# Fitting a minibinder to a VOC domain-containing protein

The binder covers a patch of strands and loops on its target, a VOC domain-containing protein. The strands offer nonpolar leucine, valine, isoleucine and methionine side chains, while charged residues and exposed backbone nearby offer partners for hydrogen bonds.

Target sequence: MSILTHFTLGTHDLERAMHFYDQVLAPLGYTRLLEVDGRIAGWGLGAPQFMVGYPRNGEPATASNGLTIGLAAPSRAAIDEFHRRALALGASDEGAPGPRPFAPNAYAAYIRDLDGHKIAASCRQPG

Starting binder, 94 residues: DDDDDDDDDKKEAIKIIAKAYGMSEKKVASALKNVSPKLARSILKALKKAGFSSDEEKQSRLRKHPKPARERAKWLFQLMIVLQELYGIDFGFR

Backbone model:
């Protein structure tokens, strides 16, 4: 059982964010499962857990300093494609796909999305 | 699009949610009383895309397929979270 039911990231432009995450999360096996009122959308596997929307208070979205959202990936190839698509759509490179020292067979990539959120994808599959 | 069917969208969403949670339609209607027609339409659209229906025959068939039932319960829970967090809609779960 996951410790998270969901999390919500703020955006300045939901249509832009939906296009981005539709493409970027697909290699990881996550699809858009929710959109409500042009105000929030959600991706996941079976149920939406990765949410992006406009802040409830109506103020401009901000990114939390020091936050990294780590996503499970099914393979190293999925992580490579996640990173490639993100950069092609204007994300910043925060760590190219590659082995990591934090666990046996660890492999990860890091990007910063168009709203400034740091997103990682990782797996522990052998190469 | 013409919005002359706004009450129908909300009524259908109420029926779907009430059936899915085993709640009275009156209780669900109370929770949704201040929902705008635009939001009601969006909620209904999301419910239908996720495979929910007010049609009793369709609902019975869906309950007989256990994998979709568990996944749809999780999906519906996330919708309820969204509605509460963004719109203050409180369904009164304990």

Every structure and outcome here comes from computed predictions of the interface, not from measurements.

At the start, two binder helices make the contacts. On helix 3, K38, L39 and S42 gather around target D37, with K38 forming a salt bridge. On helix 5, W75, Q78, I81 and V82 lie across a surface that includes target H6, L34, I40, P48 and M51, while binder E85, L86 and Y87 reach toward target R56, R39 and D37. A script chooses the edits, which are always in the binder, and each variant is built on the best design so far.

1. K58E, Q78L and E85M versus the starting design: stronger predicted binding. Q78 hydrogen-bonds to the backbone of target T5 and rests against P48 and M51. Leucine gives up that bond but adds contact with target H6, A47 and Q49, which suggests that a nonpolar side chain fills this spot well. M85 loses the glutamate's hydrogen bond to target H6 and keeps its own backbone bond to target R56. Position 58, on helix 4, has no lasting contact either way. The credit cannot be divided, and all three edits carry forward.

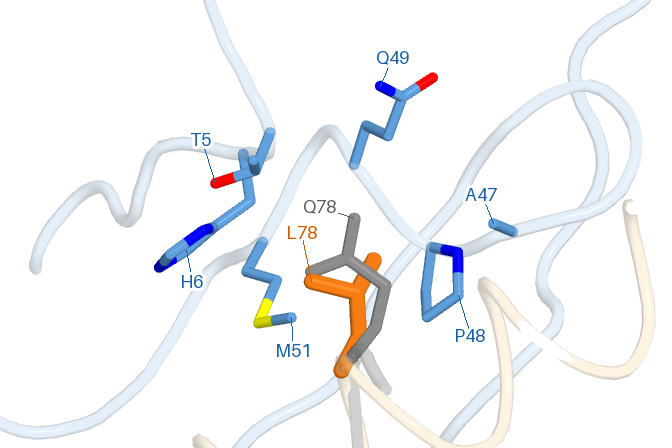
Q78L, with the old side chain in gray, the new one in orange, and target T5, H6, A47, P48, Q49 and M51 in blue. In every panel, a dashed line is a polar contact in that particular model; only those that persist from model to model count as bonds in the text.

2. With A46K, the binder is expected to bind far less tightly than the best design so far. The alanine, on helix 3, just grazes target L34 and E35. The variant has no reliable bound structure, so the cause is uncertain, but a long, charged lysine may not fit where a methyl group does. A46 stays.

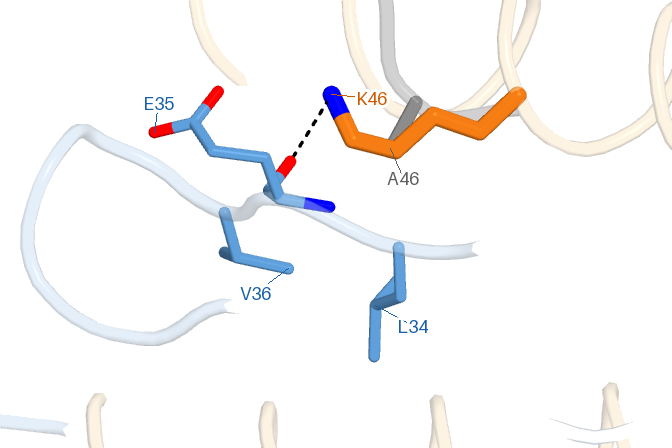
A46K beside target L34, E35 and V36.

3. The L78N variant is one to drop, as it is predicted to bind worse. Asparagine hydrogen-bonds to the backbone of target T5 and P48, and binder W75 gains contact with target A47. However, position 78 no longer touches target H6, A47 or Q49. Burying an amide means stripping away its water, and the new bonds apparently do not repay both that cost and the lost packing.

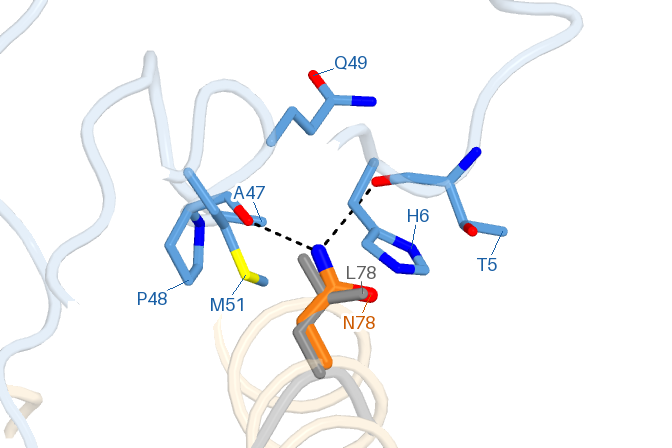
L78N among target T5, H6, P48 and M51.

4. In the model, E71D, L78Q and L86F leave the binder about as sticky toward the target as before. Glutamine trades most of leucine's packing for hydrogen bonds to the backbone of target T5 and P48. D71, on helix 5, touches target G46 as the glutamate does, and F86 keeps target R39 and I40 but loses R56. Binder V82 also exchanges target M51 for V36. Gains and losses may be cancelling, and none of the edits is kept.

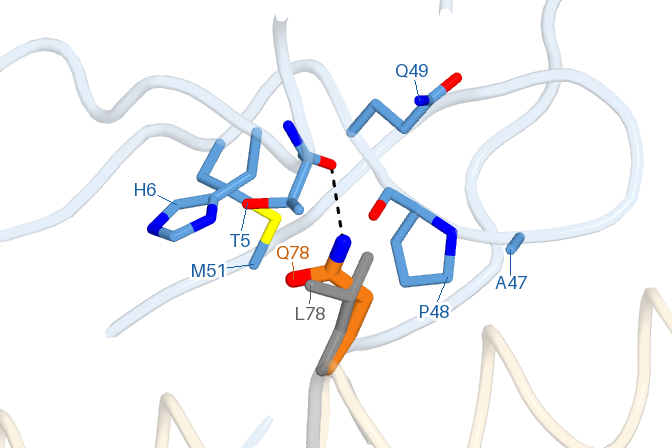
L78Q with target T5, P48, Q49 and M51.

5. Carrying L79F, the modelled complex appears more stable than the best design so far. This helix 5 leucine only brushes target L34 and V36, whereas phenylalanine settles against L34. The larger ring probably closes a gap over a nonpolar part of the strand. F79 carries forward.

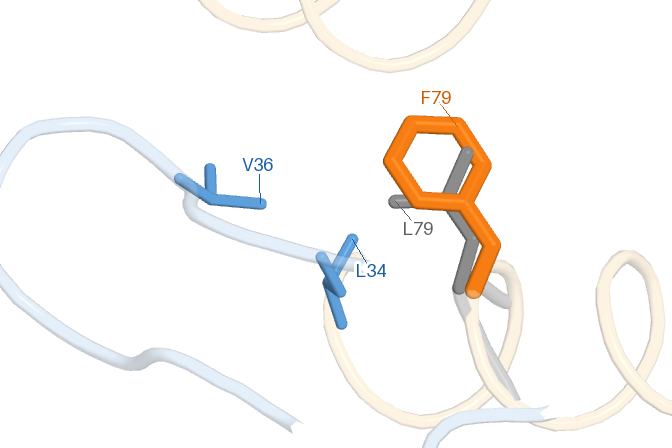
L79F next to target L34 and V36.

6. All told, the variant with E71Y, V82F and L86I is predicted to bind more weakly. Y71 still touches target G46. F82 reaches target H6 and L34 but leaves I40, while I86 keeps target I40 and loses R39. Nearby, binder F77 loses target T5, and binder L78 loses target Q49 and M51. A bulky ring at 82 could be crowding its neighbors off the surface, though that edit is not tested alone. All three are discarded.

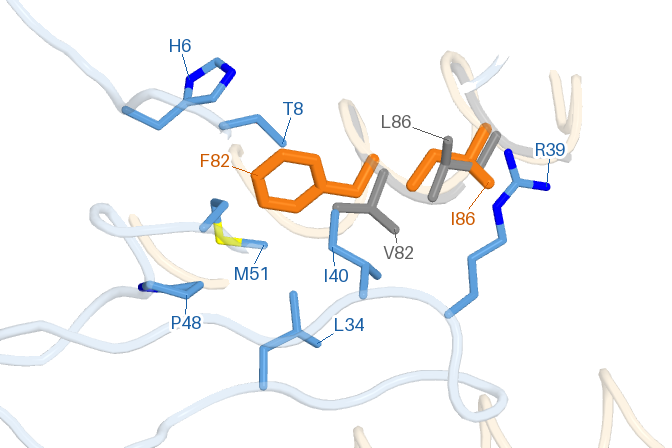
V82F and L86I with target H6, L34, R39, I40 and M51.

7. K74R and Y87F versus the best design so far: stronger, by prediction. On helix 5, K74 hardly reaches target A47, but arginine lies against it and hydrogen-bonds to target Q49. F87 lacks the tyrosine hydroxyl that bonds to target D37, yet its ring contacts V36, D37 and R39. The backbone of binder L86 also loses its bond to target R39. Arginine's longer reach is a plausible source of the gain, but either edit could contribute, and both are kept.

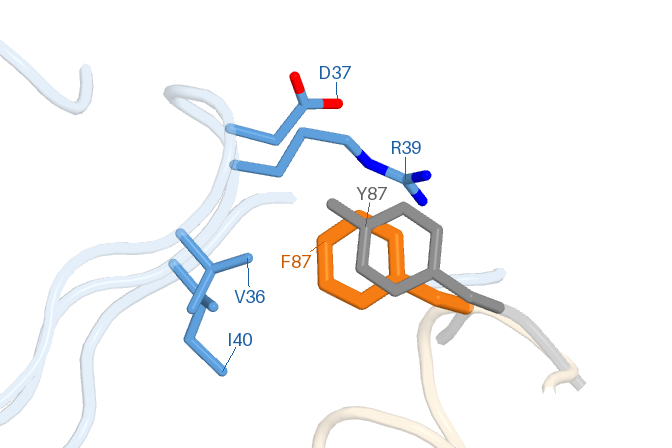
Y87F beside target V36, D37, R39 and I40.

8. With S42Y and W75Y, the binder is expected to bind much less tightly. Before the edits, S42 tucks against target V36 and D37 and bonds to the D37 backbone. W75 bonds to the backbone of target L33 and lies on L34 and P48. The variant cannot be placed on the target with confidence. Tyrosine may be too large at 42, a poor match for tryptophan's shape at 75, or both. Neither edit is kept.

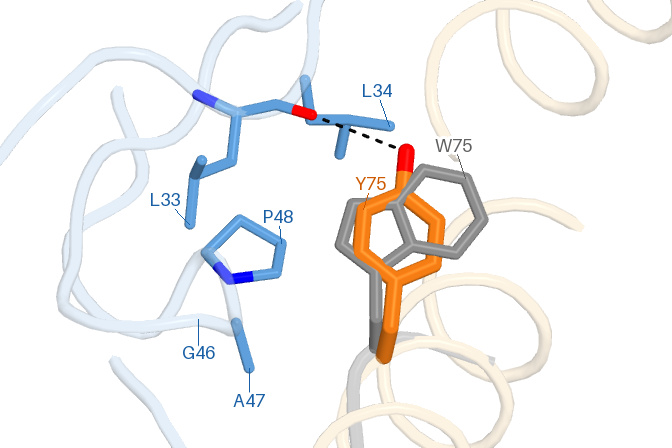
W75Y with target L33, L34 and P48.

9. The L78Q variant is dropped, with worse predicted binding. Leucine touches target T5, H6, A47, P48, Q49 and M51, whereas glutamine packs only against P48 and bonds to the T5 backbone. Binder V82 loses target M51 as well. Broad packing again seems to beat a polar bond. The even result in variant 4 may reflect help from its other edits, or the different design it is built on.

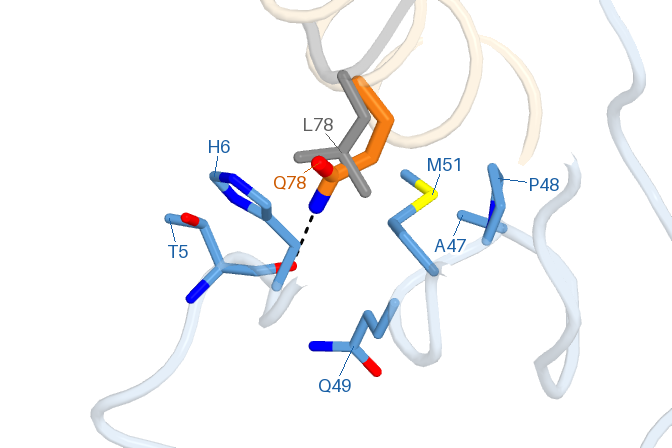
L78Q among target T5, H6, A47, P48, Q49 and M51.

10. As computed, M85E and L86Q make the binder neither noticeably more nor less sticky. Position 85 bonds to target R56 through its own backbone, so that contact survives the swap. Q86 keeps target I40 and replaces packing against R39 and R56 with a bond from its backbone to R39. Binder V82 gains target L34, and binder F87 gains target I40. These changes seem to balance, and the edits are left out.

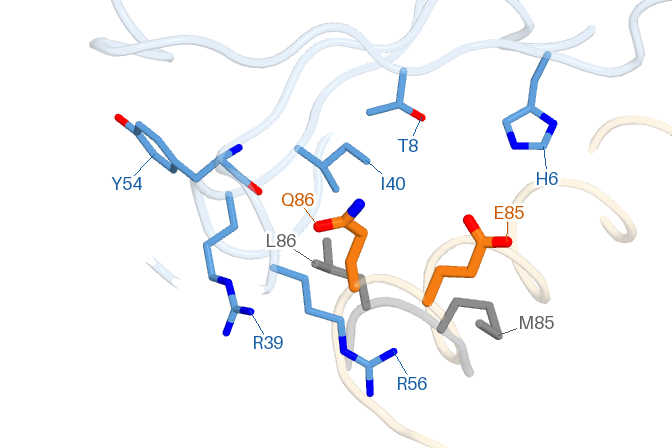
M85E and L86Q near target H6, R39, I40 and R56.

11. Carrying R74F and W75L, the predicted complex appears far less stable than the best design so far. Phenylalanine cannot make arginine's hydrogen bond to target Q49. Leucine has neither tryptophan's ring NH for the target L33 backbone nor its broad face for L34 and P48. Those losses are likely causes, although there is no dependable structure to confirm them. Both edits are discarded.

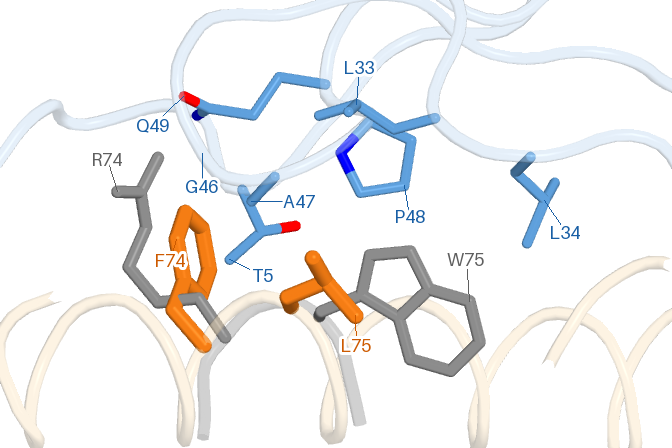
R74F and W75L with target L33, L34, A47, P48 and Q49.

12. Overall, the variant with W75V and M85Y is predicted to bind far more weakly. Its position on the target is uncertain. Tyrosine could in principle keep the bond from the backbone at 85 to target R56, but valine is too small to cover target L34 and P48 as tryptophan does. Suspicion falls on losing W75, the change shared with variants 8 and 11, although it always comes with a second edit. Neither edit carries forward.

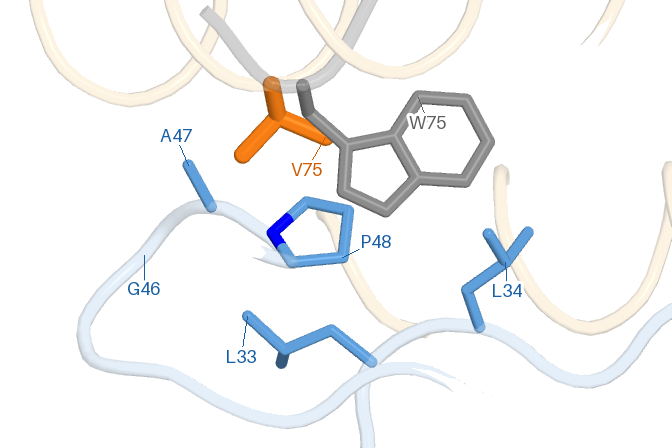
W75V beside target L33, L34 and P48.

13. E71Q versus the best design so far: roughly equivalent predicted binding. Glutamate and glutamine are similar in size, and both rest against G46 in a target loop. The negative charge seems to add little to this contact, and the edit is not adopted.

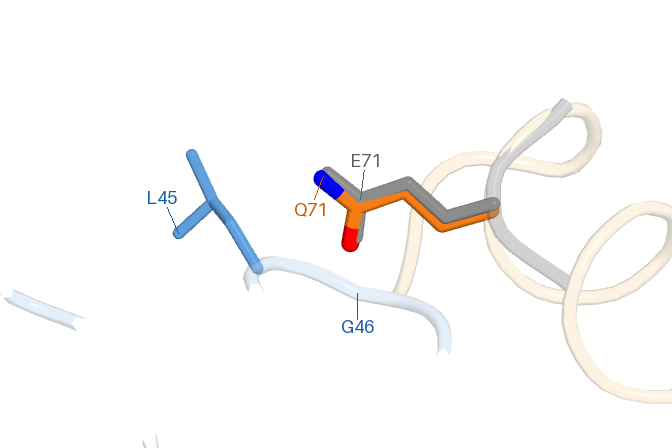
E71Q next to target L45 and G46.

14. With E71D and L86Q, the binder is expected to bind more tightly. D71 maintains the contact with target G46, while Q86 holds target I40 and lets go of R39 and R56. Binder V82 gains target L34, binder F87 gains target I40, and binder K49 is no longer near the similarly charged target R32. Better packing and less repulsion may help, but the same packing gains bring no net benefit in variant 10, so the contacts do not fully explain the result. The edits carry forward as a pair.

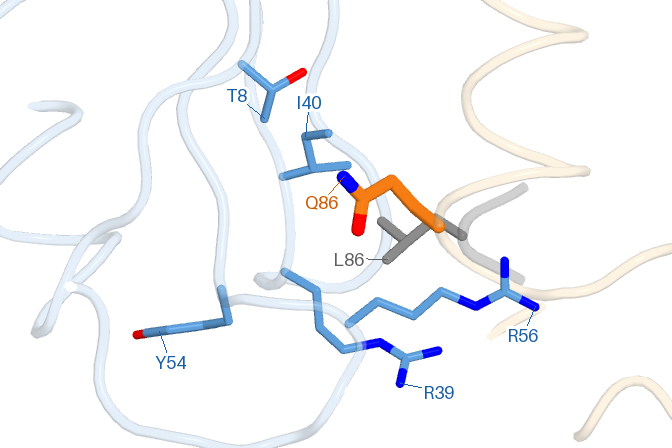
L86Q with target R39, I40, Y54 and R56.

15. The variant with K38N and Q86V brings no real gain or loss in predicted binding. N38 gives up lysine's salt bridge and hydrogen bond with target D37, and V86 only skims target R39 and I40. Binder V82 loses target L34, and binder K49 is again close to target R32. The contacts would suggest a setback, so these interactions may matter less than they appear to. K38 and Q86 stay.

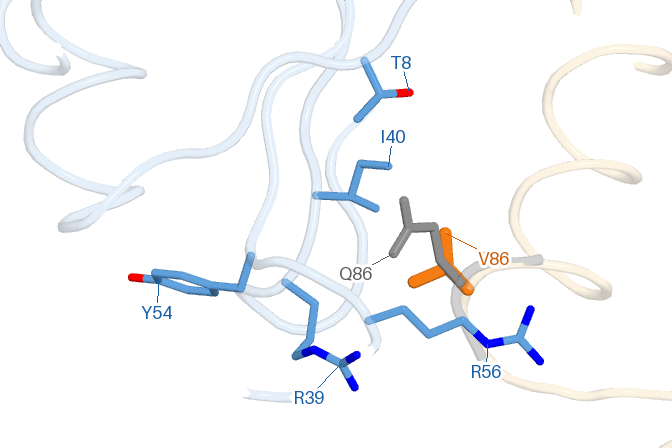
Q86V near target R39, I40 and R56.

16. In the model, R74N and L78I render the binder less sticky toward the target. The short asparagine loses arginine's hydrogen bonds to target Q49 and the L45 backbone. Isoleucine retains target P48, Q49 and M51 but misses T5, H6 and A47, and binder V82 loses target L34. Reach at 74 and side-chain branching at 78 could each matter, and neither edit is kept.

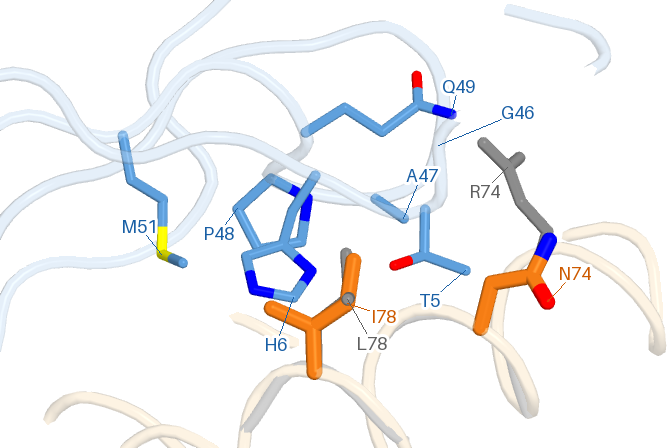
R74N and L78I among target T5, H6, A47, P48, Q49 and M51.

The best design overall is variant 14, which is predicted to bind far better than the start and has a confidently modelled interface. It carries K58E, E71D, K74R, Q78L, L79F, E85M, L86Q and Y87F.

Final sequence: DDDDDDDDDKKEAIKIIAKAYGMSEKKVASALKNVSPKLARSILKALKKAGFSSDEEEQSRLRKHPKPARDRARWLFLFMIVLQMQFGIDFGFR

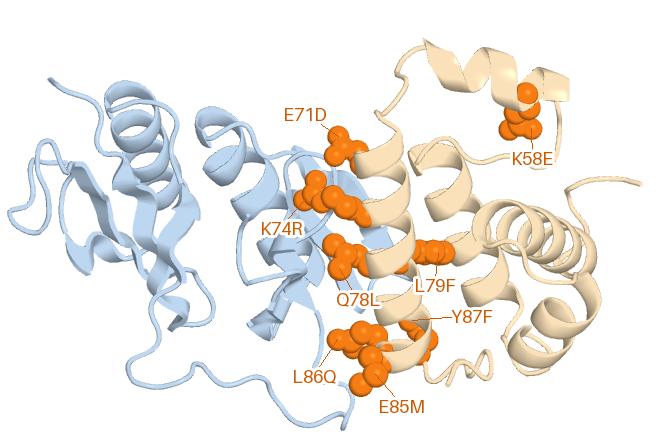
The whole final complex, with the target in pale blue, the binder in pale orange and the side chains that differ from the start as orange spheres.

Against this target, the predictions favor a closely fitted nonpolar face on helix 5. The clearest evidence, from single edits, supports leucine at 78, spread from target T5 and H6 to P48 and M51, and phenylalanine at 79 against target L34. Combined edits point to tryptophan at 75 for packing and its bond to the target L33 backbone, a compact valine at 82, and arginine at 74 reaching target Q49. Phenylalanine at 87 appears to suit the surface around target V36 and R39.

Binder positions 38, 71, 85 and 86 look more tolerant, though the predictions favor D71 and Q86 together. They argue against polar amides at 78, even ones that add hydrogen bonds, and strongly against lysine in place of the small A46. With less certainty about the individual edits, they also discourage replacing W75, shortening R74, or putting a bulky ring at 42 or 82.